The binder covered a mixed surface on its target, a bacterial HTH cro/C1-type domain-containing protein: an extended loop near the N-terminus, an acid-rich helix, and a second helix bearing hydrophobic and basic side chains.

Target sequence: MIANNIEPFIPTHPGEVLKDEIEYRGISQRKLASQMGVPYSQLNEILNAKRQLTVEYALLIEAVLDLPAEPLVKMQARYNMITTKRTPSFIEKLKKVRKIAAAL

Starting minibinder, 85 residues: MKLKEKQFKRLKKFVKRVEKQHGIKLNPEDIKDIEVPKEPGVYEYKDKDGNTYIIEVDEDGTKWFGVKQGDPYLEMQVIFKNDLE

Predicted structure:
């Protein structure tokens, strides 16, 4: 493998950290969802990086696991920023928006 | 500040994931003794083989750990403040 300057930055979704944490504690995803009072399917999607971790869920996780919510919320925001900037259709939209702003 | 055992294990898993995803060789065990600064800034740490790890400390005290492979950084993970000694 040849590393180069164009390799993408790969941000960590907070679900990966949470999945590691509950595995370490021996807590199933279904038990965590039950303790949070949320649907298992929504929690599972978050833990598998298929759904965004909301502030509400981060606070519920903090209450159940005594794990600070704010760093998880920041991690999600950073993940969203990086992945959105890399989306081709959005990149094209930003180029169009910038041309309009420059003409004003 | 030193990593607690729990945070070391988390970062080790993260580094191993980076190894797998990018097909590169890193030294996950070498991060055990990384000193985590308190002051805001971007800090580099090199292991014995010259691999570069990044510690980023934000103005609000949030700390990030990254693996550097050129510019920009390959990946970042949050270091929870409660997992430091």
């Amino acid at each position: 493998m040849i590393a180069n300057n164009i390799e993408p930055f790969i941000p960590t979704h907070p679900g990966e950290v949470l999945k590691d944490e509950i595995e370490y504690r021996g807590i199933s995803q279904r038990k965590l969802a039950s303790q949070m009072g949320v649907p298992y399917s929504q929690l599972n999607e978050i833990l598998n990086a298929k759904r965004q971790l909301t502030v509400e869920y981060a606070l519920l996780i903090e209450a159940v696991l005594d794990l600070p919510a704010e760093p998880l919320v920041k991690m999600q925001a950073r993940y969203n920023m990086i992945t959105t900037k890399r989306t081709p259709s959005f990149i094209e939209k930003l180029k169009k928006v910038r041309k309009i702003a420059a003409a004003l | 500040m030193k990593l607690k055992e729990k945070q070391f294990k988390r970062l080790k898993k993260f580094v191993k994931r980076v190894e797998k995803q990018h097909g590169i060789k890193l030294n996950p065990e070498d991060i055990k003794d990384i000193e985590v600064p308190k002051e805001p800034g971007v800090y580099e740490y090199k292991d014995k083989d010259g691999n570069t790890y990044i510690i980023e400390v934000d103005e609000d005290g949030t700390k990030w750990f990254g693996v550097k492979q050129g510019d920009p950084y390959l990946e970042m993970q949050v270091i929870f403040k409660n997992d430091l000694e």

In the starting model, the binder's helix 1 faced target Asp20, Glu21 and Tyr24. Its strand 4 ran along target Phe9 and Ile10 toward Val17, Pro71 and Met75, while strands 2 and 3 met target Lys74 and Arg78.

Every structure and every effect on binding here was computed, not measured. Each step made swaps in the working design, meaning the best binder so far, and was compared with it.

## Step 1: V78M+N82S

Checked V78M+N82S in silico; it looked like a downgrade. Binder Val78 had rested against target Pro71 and Met75, while binder Asn82 only grazed target Pro68. Methionine may have fitted the valine's site poorly, but the variant could not be placed reliably, so the cause stayed open.

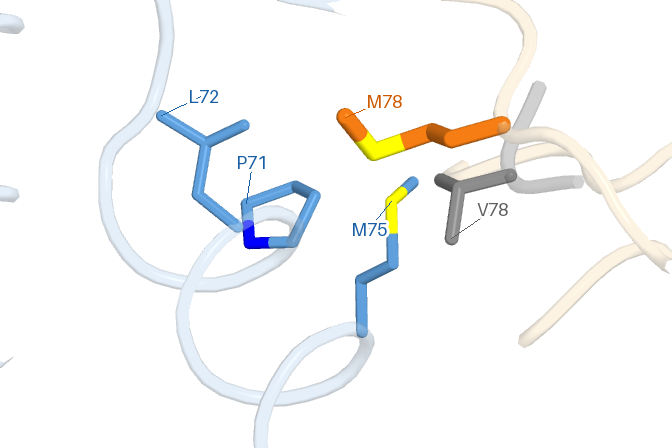
V78M beside target Pro71, Leu72 and Met75, with the old side chain gray, the new one orange and target residues blue. Each close-up shows one of several predicted models, with close polar atoms joined by dashes; only those that persist from model to model count as bonds in the text.

## Step 2: D58Q+D71V

The D58Q+D71V variant was predicted to bind the target worse. The two aspartates had only brushed target Lys74 and Asn5, respectively, and the variant had no dependable pose. Such marginal contacts did not explain the decline.

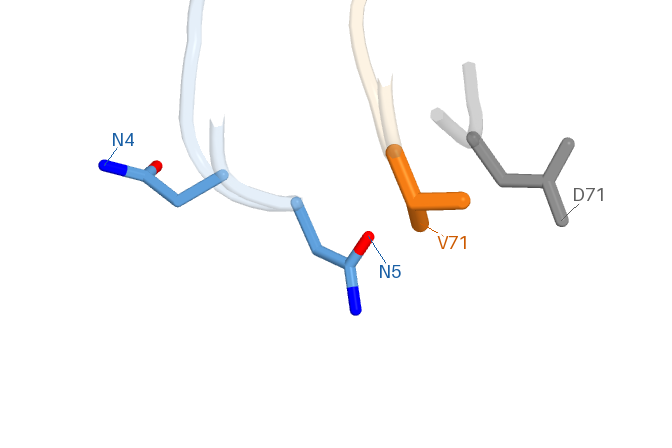
D71V, laid onto the earlier design's pose, near target Asn4 and Asn5.

## Step 3: W64Q+L74D

With W64Q+L74D, the complex was expected to form less readily. Binder Trp64 had covered target Lys74, Met75 and Arg78, and binder Leu74 had paired backbone to backbone with target Ile10. The new arrangement was uncertain. Losing the broad ring could have hurt, as could introducing aspartate, a poor strand former.

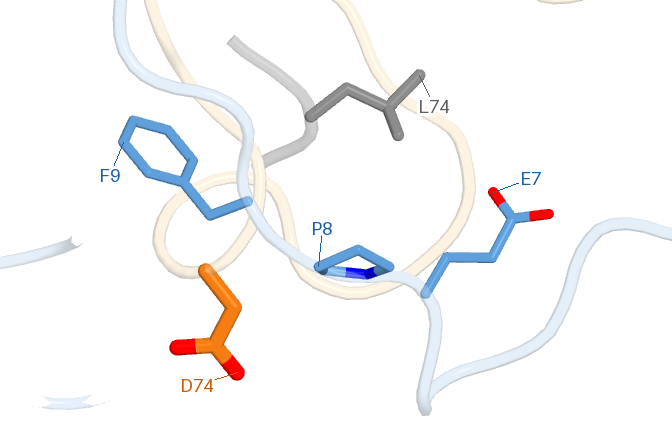
L74D, overlaid on the earlier pose, with target Glu7, Pro8 and Phe9.

## Step 4: R17E+D60T

Within the binder, R17E+D60T decreased predicted affinity. Binder Arg17 had lain at the edge of target Thr12 and Glu16, and binder Asp60 had formed a salt bridge with target Lys74. No trustworthy pose emerged, but placing an acid near another acid and removing that bridge were both plausible costs.

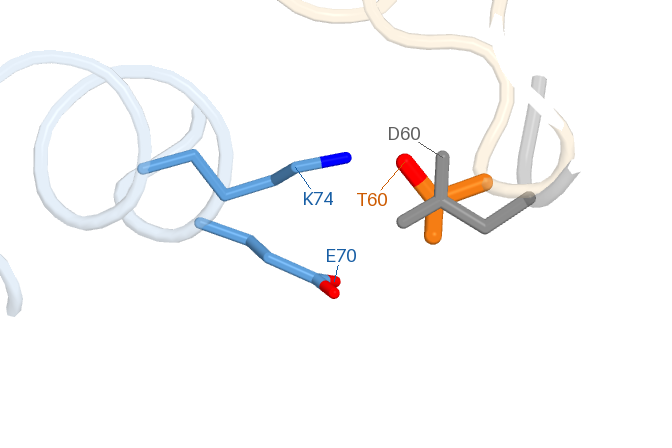
D60T, overlaid on the earlier pose, with target Glu70 and Lys74.

## Step 5: Y73A+F80A

In silico, Y73A+F80A came out as a downgrade. Binder Tyr73 had leaned on target Phe9, and binder Phe80 on target Val17, Pro71 and Leu72. Trimming both rings to methyl groups probably left hydrophobic surface uncovered, although the variant's placement was unresolved. The starting sequence remained the working design.

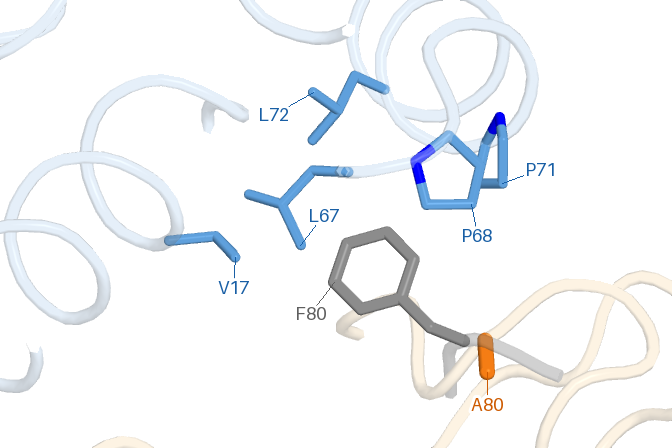
F80A among target Val17, Leu67, Pro68, Pro71 and Leu72.

## Step 6: Q21R

The Q21R variant was predicted to bind far better. Gln21, in binder helix 1, had made no lasting contact, whereas arginine lay against target Ile10 and formed a salt bridge with target Glu16. Its long aliphatic stem and charged tip apparently suited a spot where a hydrophobic residue adjoined an acid. Binder Lys9 also gained contact with target Tyr24, and binder Phe80 with target Pro68. As a lone swap, Q21R earned the credit, and it was carried forward.

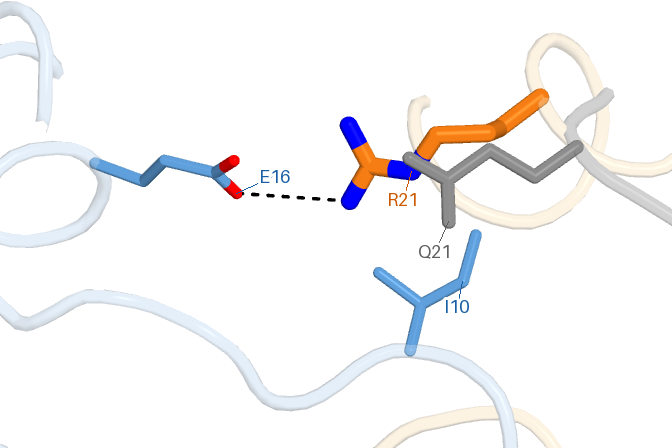
Q21R with target Ile10 and Glu16.

## Step 7: D71P+P72D

After D71P+P72D, the complex was expected to form about as readily. Binder loop position 71 gave up a faint contact with target Ile6, and the new Asp72 sat against target Phe9 as proline had. Little changed at the interface, and neither swap was kept.

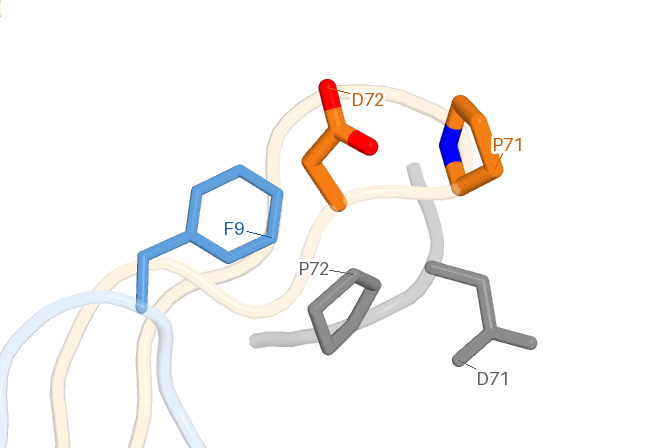
D71P+P72D near target Phe9, with the old binder laid onto the new pose.

## Step 8: P72Q+Y73R

The P72Q+Y73R change in strand 4 increased modelled affinity. Binder Gln72 stayed against target Phe9 and added a hydrogen bond to the backbone of target Glu7. Binder Arg73 kept the backbone pairing with target Phe9, moved its packing from target Pro8 to Ile6, and hydrogen-bonded to that isoleucine's backbone.

Long hydrogen-bond donors seemed to suit this loop's available backbone, even though the arginine came near the like charge of target Arg78. Both swaps entered the working design, their separate contributions unknown.

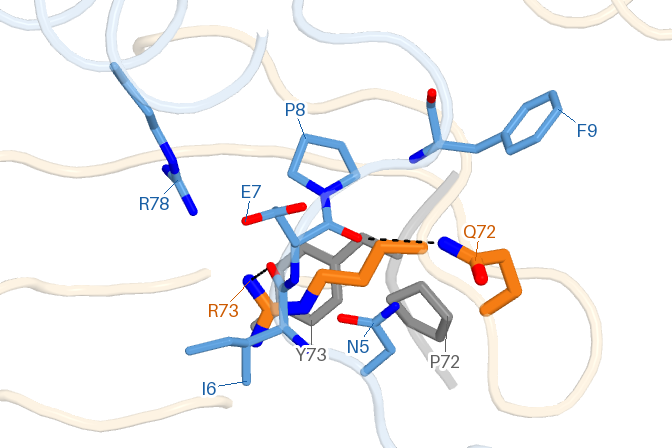
P72Q+Y73R with target Ile6, Glu7, Pro8, Phe9 and Arg78.

## Step 9: K9R+E75F

Checked K9R+E75F computationally; it looked like a poorer binder. Binder Arg9 retained contact with target Tyr24 and added a salt bridge to target Glu21. Binder Phe75 stayed on target Ile10 and removed an acid from beside target Glu16. Both looked locally favorable, so the cost may have lain elsewhere: binder Lys13 lost its bridge to target Asp20, and binder Lys6 left target Tyr24.

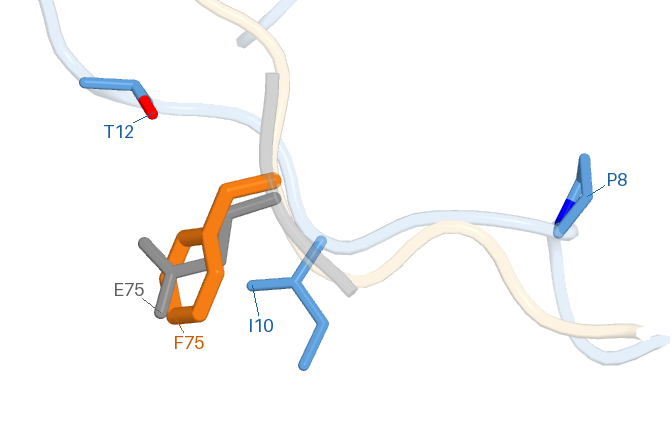
E75F with target Pro8, Ile10 and Thr12.

## Step 10: E56D+V78F

The E56D+V78F variant was computed to bind far worse. Glu56, in binder strand 2, had formed a salt bridge with target Arg78; aspartate, with the same charge but one carbon fewer, apparently fell short. Binder Phe78 met target Pro71 and Met75 just as valine had, adding bulk without new partners.

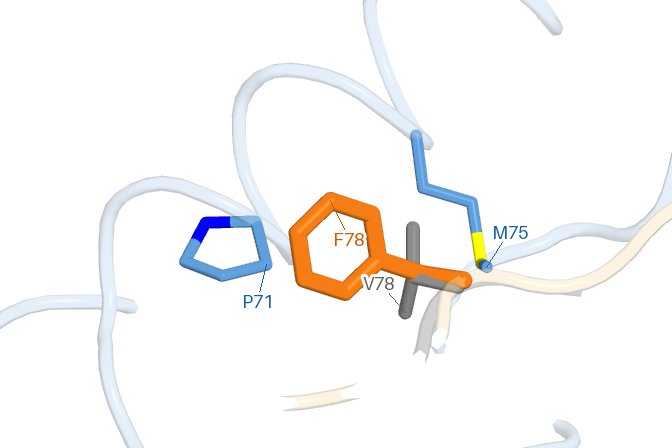
V78F against target Pro71 and Met75.

## Step 11: K9E+K13R

With K9E+K13R in helix 1, the complex was predicted to form more readily. Binder Glu9 largely withdrew from target Tyr24, and binder Arg13 took up that ring, keeping the packing and salt bridge with target Asp20 but not the bridge to Glu23. Arginine's flat, charged end may have served both the ring and the acid. Binder Arg17, Asp60 and Asn82 also settled against target Asp20, Lys74 and Pro68, respectively. The pair joined the working design.

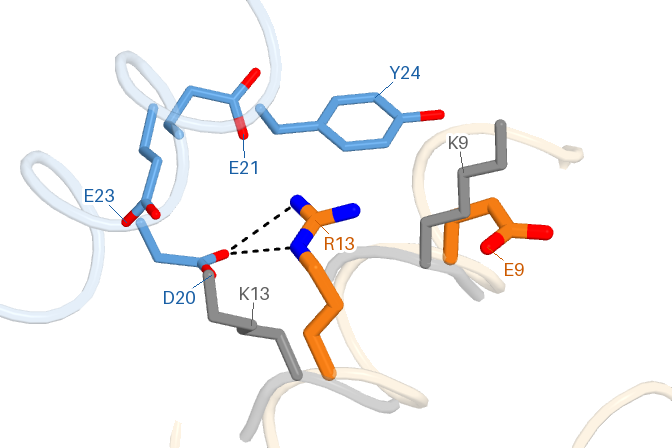
K9E+K13R with target Asp20, Glu21, Glu23 and Tyr24.

## Step 12: R13I+L74F

Within the binder, R13I+L74F sharply decreased predicted affinity. Binder Ile13 still touched target Asp20 and Tyr24 but could form no salt bridge, while binder Phe74 preserved the backbone bonds to target Phe9 and Ile10. Wider losses may have contributed: binder Arg17 and Arg21 stopped packing against target Asp20 and Ile10, respectively, and binder Asp58 lost a bridge to target Arg78.

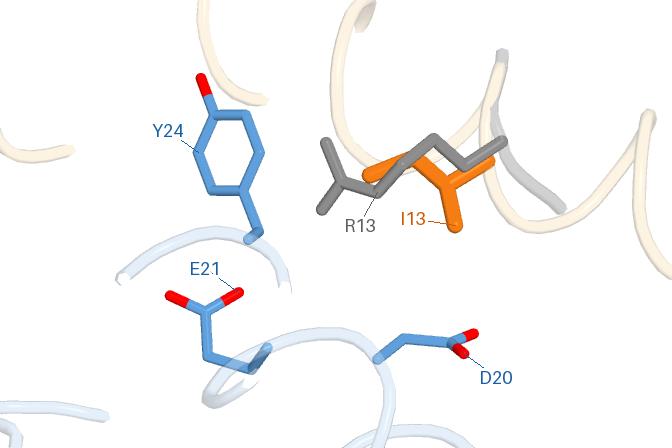
R13I with target Asp20, Glu21 and Tyr24.

## Step 13: R10Y+D60N

Tried in silico, R10Y+D60N looked like a major downgrade. Binder position 10 traded a salt bridge with target Glu21 for contact with target Val17. Neutral Asn60 scarcely reached target Lys74, the aspartate's former charge partner, and binder Arg13 came away from target Asp20. The added packing seemingly could not repay the lost charge pairing.

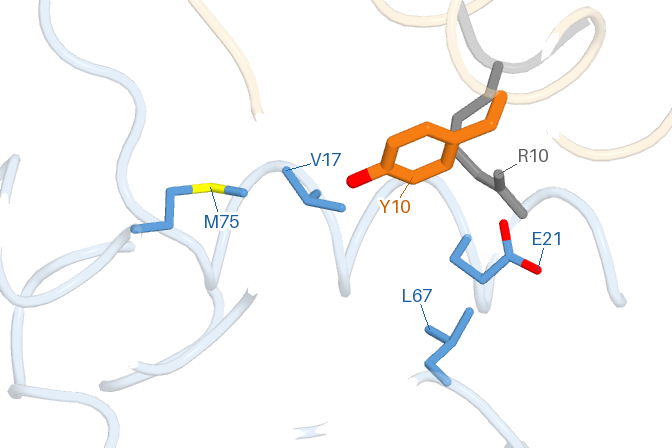
R10Y with target Val17, Glu21, Leu67 and Met75.

## Step 14: E56L+M76R

The E56L+M76R variant was predicted to bind much worse. Binder Leu56 lay against target Phe9 instead of bridging to target Arg78. Binder Arg76 kept its backbone bond to target Thr12 but pressed against that same arginine, which had thus exchanged an acidic partner for a presumably repulsive one. The pose shifted, and binder Arg21 and His22 lost hold of target Ile10.

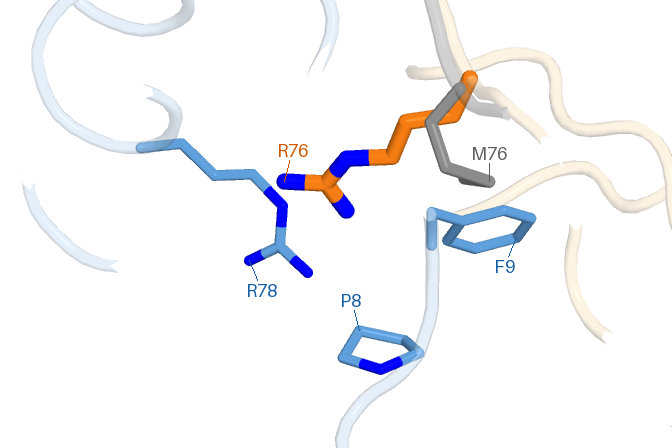
M76R with target Pro8, Phe9 and Arg78.

## Step 15: R17W+N82M

Given R17W+N82M, the complex was expected to form far less readily. In the working design, binder Arg17 had bridged target Glu16 and Asp20; tryptophan offered only packing, against target Thr12 and Glu16. Binder position 82 moved from target Pro68 to Leu67. The missing charge beside the acidic helix was a likely cause, though not tested alone.

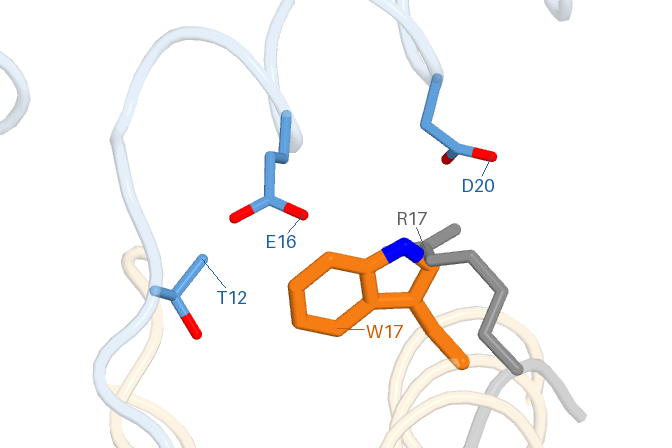
R17W with target Thr12, Glu16 and Asp20.

## Step 16: H22V+T62Y

The H22V+T62Y change greatly lowered computed affinity. Binder Val22 hardly reached target Ile10, where histidine had rested. Tyr62, in binder strand 3, spread over target Glu70, Pro71 and Lys74, hydrogen-bonding to the glutamate instead of the lysine. Its bulk may have unsettled the fit, since the bridges from binder Arg13 to target Asp20 and from binder Asp58 to target Arg78 disappeared.

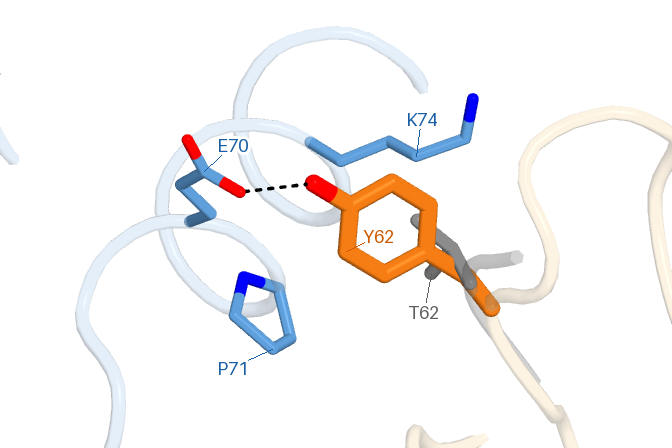
T62Y with target Glu70, Pro71 and Lys74.

## Step 17: R17H+W64Y

Checked R17H+W64Y in silico; it looked like a steep downgrade. Binder His17, shorter and mostly neutral, made a hydrogen bond to target Asp20 in place of arginine's salt bridges. Binder Tyr64 still touched target Arg78 but no longer Met75. Weaker charge pairing and a smaller ring could each have contributed.

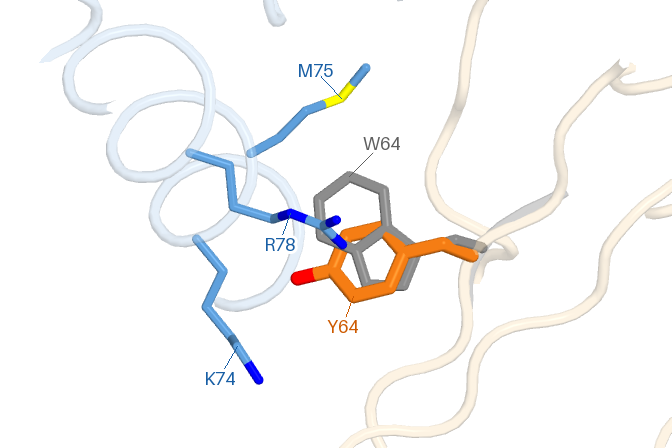
W64Y with target Lys74, Met75 and Arg78.

## Step 18: E56M+D58L

The E56M+D58L variant was modelled as binding far worse. Both strand 2 acids had paired with target Arg78. Binder Met56 instead found target Ile6, and binder Leu58 had no consistent partner, so leaving the target's charge unmatched was the probable penalty. Binder Arg13 also lost its hold on target Asp20.

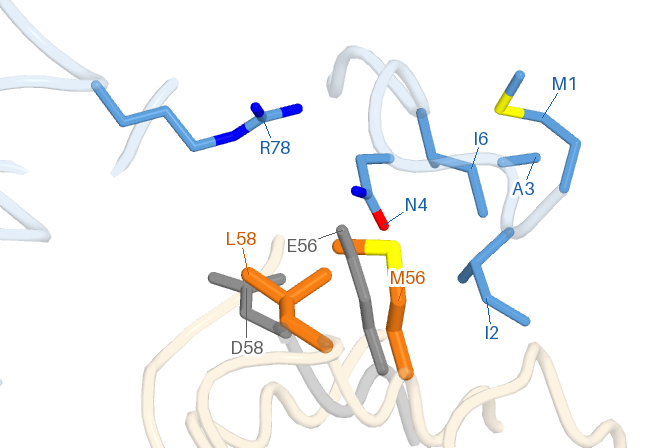
E56M+D58L with target Met1 through Asn4, Ile6 and Arg78.

## Step 19: R13Y+R73K

With R13Y+R73K, the complex was predicted to form about as readily. Binder Tyr13 gave up the salt bridge but covered target Asp20, Glu23 and Tyr24. Binder Lys73 kept the contacts with target Ile6, Pro8 and Phe9, hydrogen-bonded to the isoleucine's backbone, and no longer sat close to target Arg78. Gains and losses may have balanced, and the working design stayed as it was.

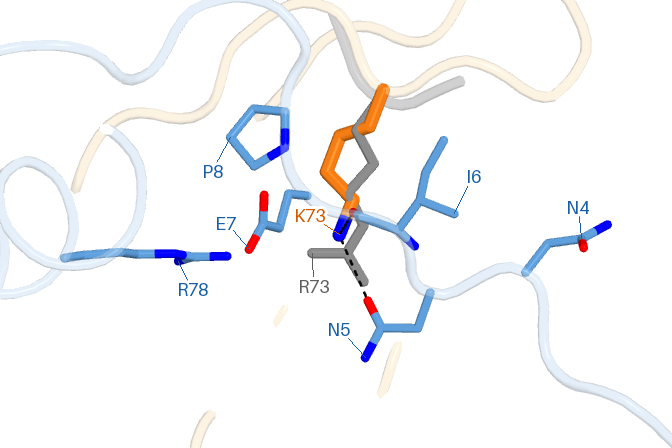
R73K with target Asn4 through Pro8 and Arg78.

## The best design

The best of the series was the working design from step 11, carrying K9E+K13R+Q21R+P72Q+Y73R. It was predicted to bind far better than the start, and its interface was modelled with confidence.

Final sequence: MKLKEKQFERLKRFVKRVEKRHGIKLNPEDIKDIEVPKEPGVYEYKDKDGNTYIIEVDEDGTKWFGVKQGDQRLEMQVIFKNDLE

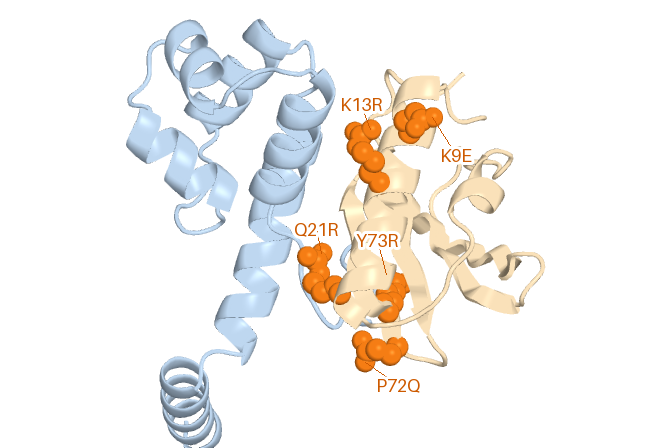
The whole final complex, with the target pale blue, the binder pale orange and side chains that differ from the start as orange spheres.

## What this target wanted

The predictions favored long, positive side chains on binder helix 1: Arg10, Arg13, Arg17 and Arg21 facing target Glu16, Asp20 and Glu21, with binder His22 against target Ile10. Only Arg21 was tested alone, so the other preferences were inferred from paired swaps. Position 13 also accepted tyrosine when R73K accompanied it.

Opposite target Lys74 and Arg78, the favored charge reversed, with binder Glu56, Asp58 and Asp60 supplying acids. Binder Trp64, Val78 and Phe80 covered the hydrophobic patch around target Val17, Pro71 and Met75. Along the target's N-terminal loop, the models favored backbone pairing through binder positions 73 and 74, with glutamine at 72 and arginine or lysine at 73.

The variants that fared worse suggested what to avoid in the binder: shortening or neutralizing the acids, removing positive charge at 10 or 17, adding it at 76, shrinking the rings at 64 or 80, and enlarging 62 or 78. Extra hydrophobic contact generally did not make up for lost salt bridges in these predictions.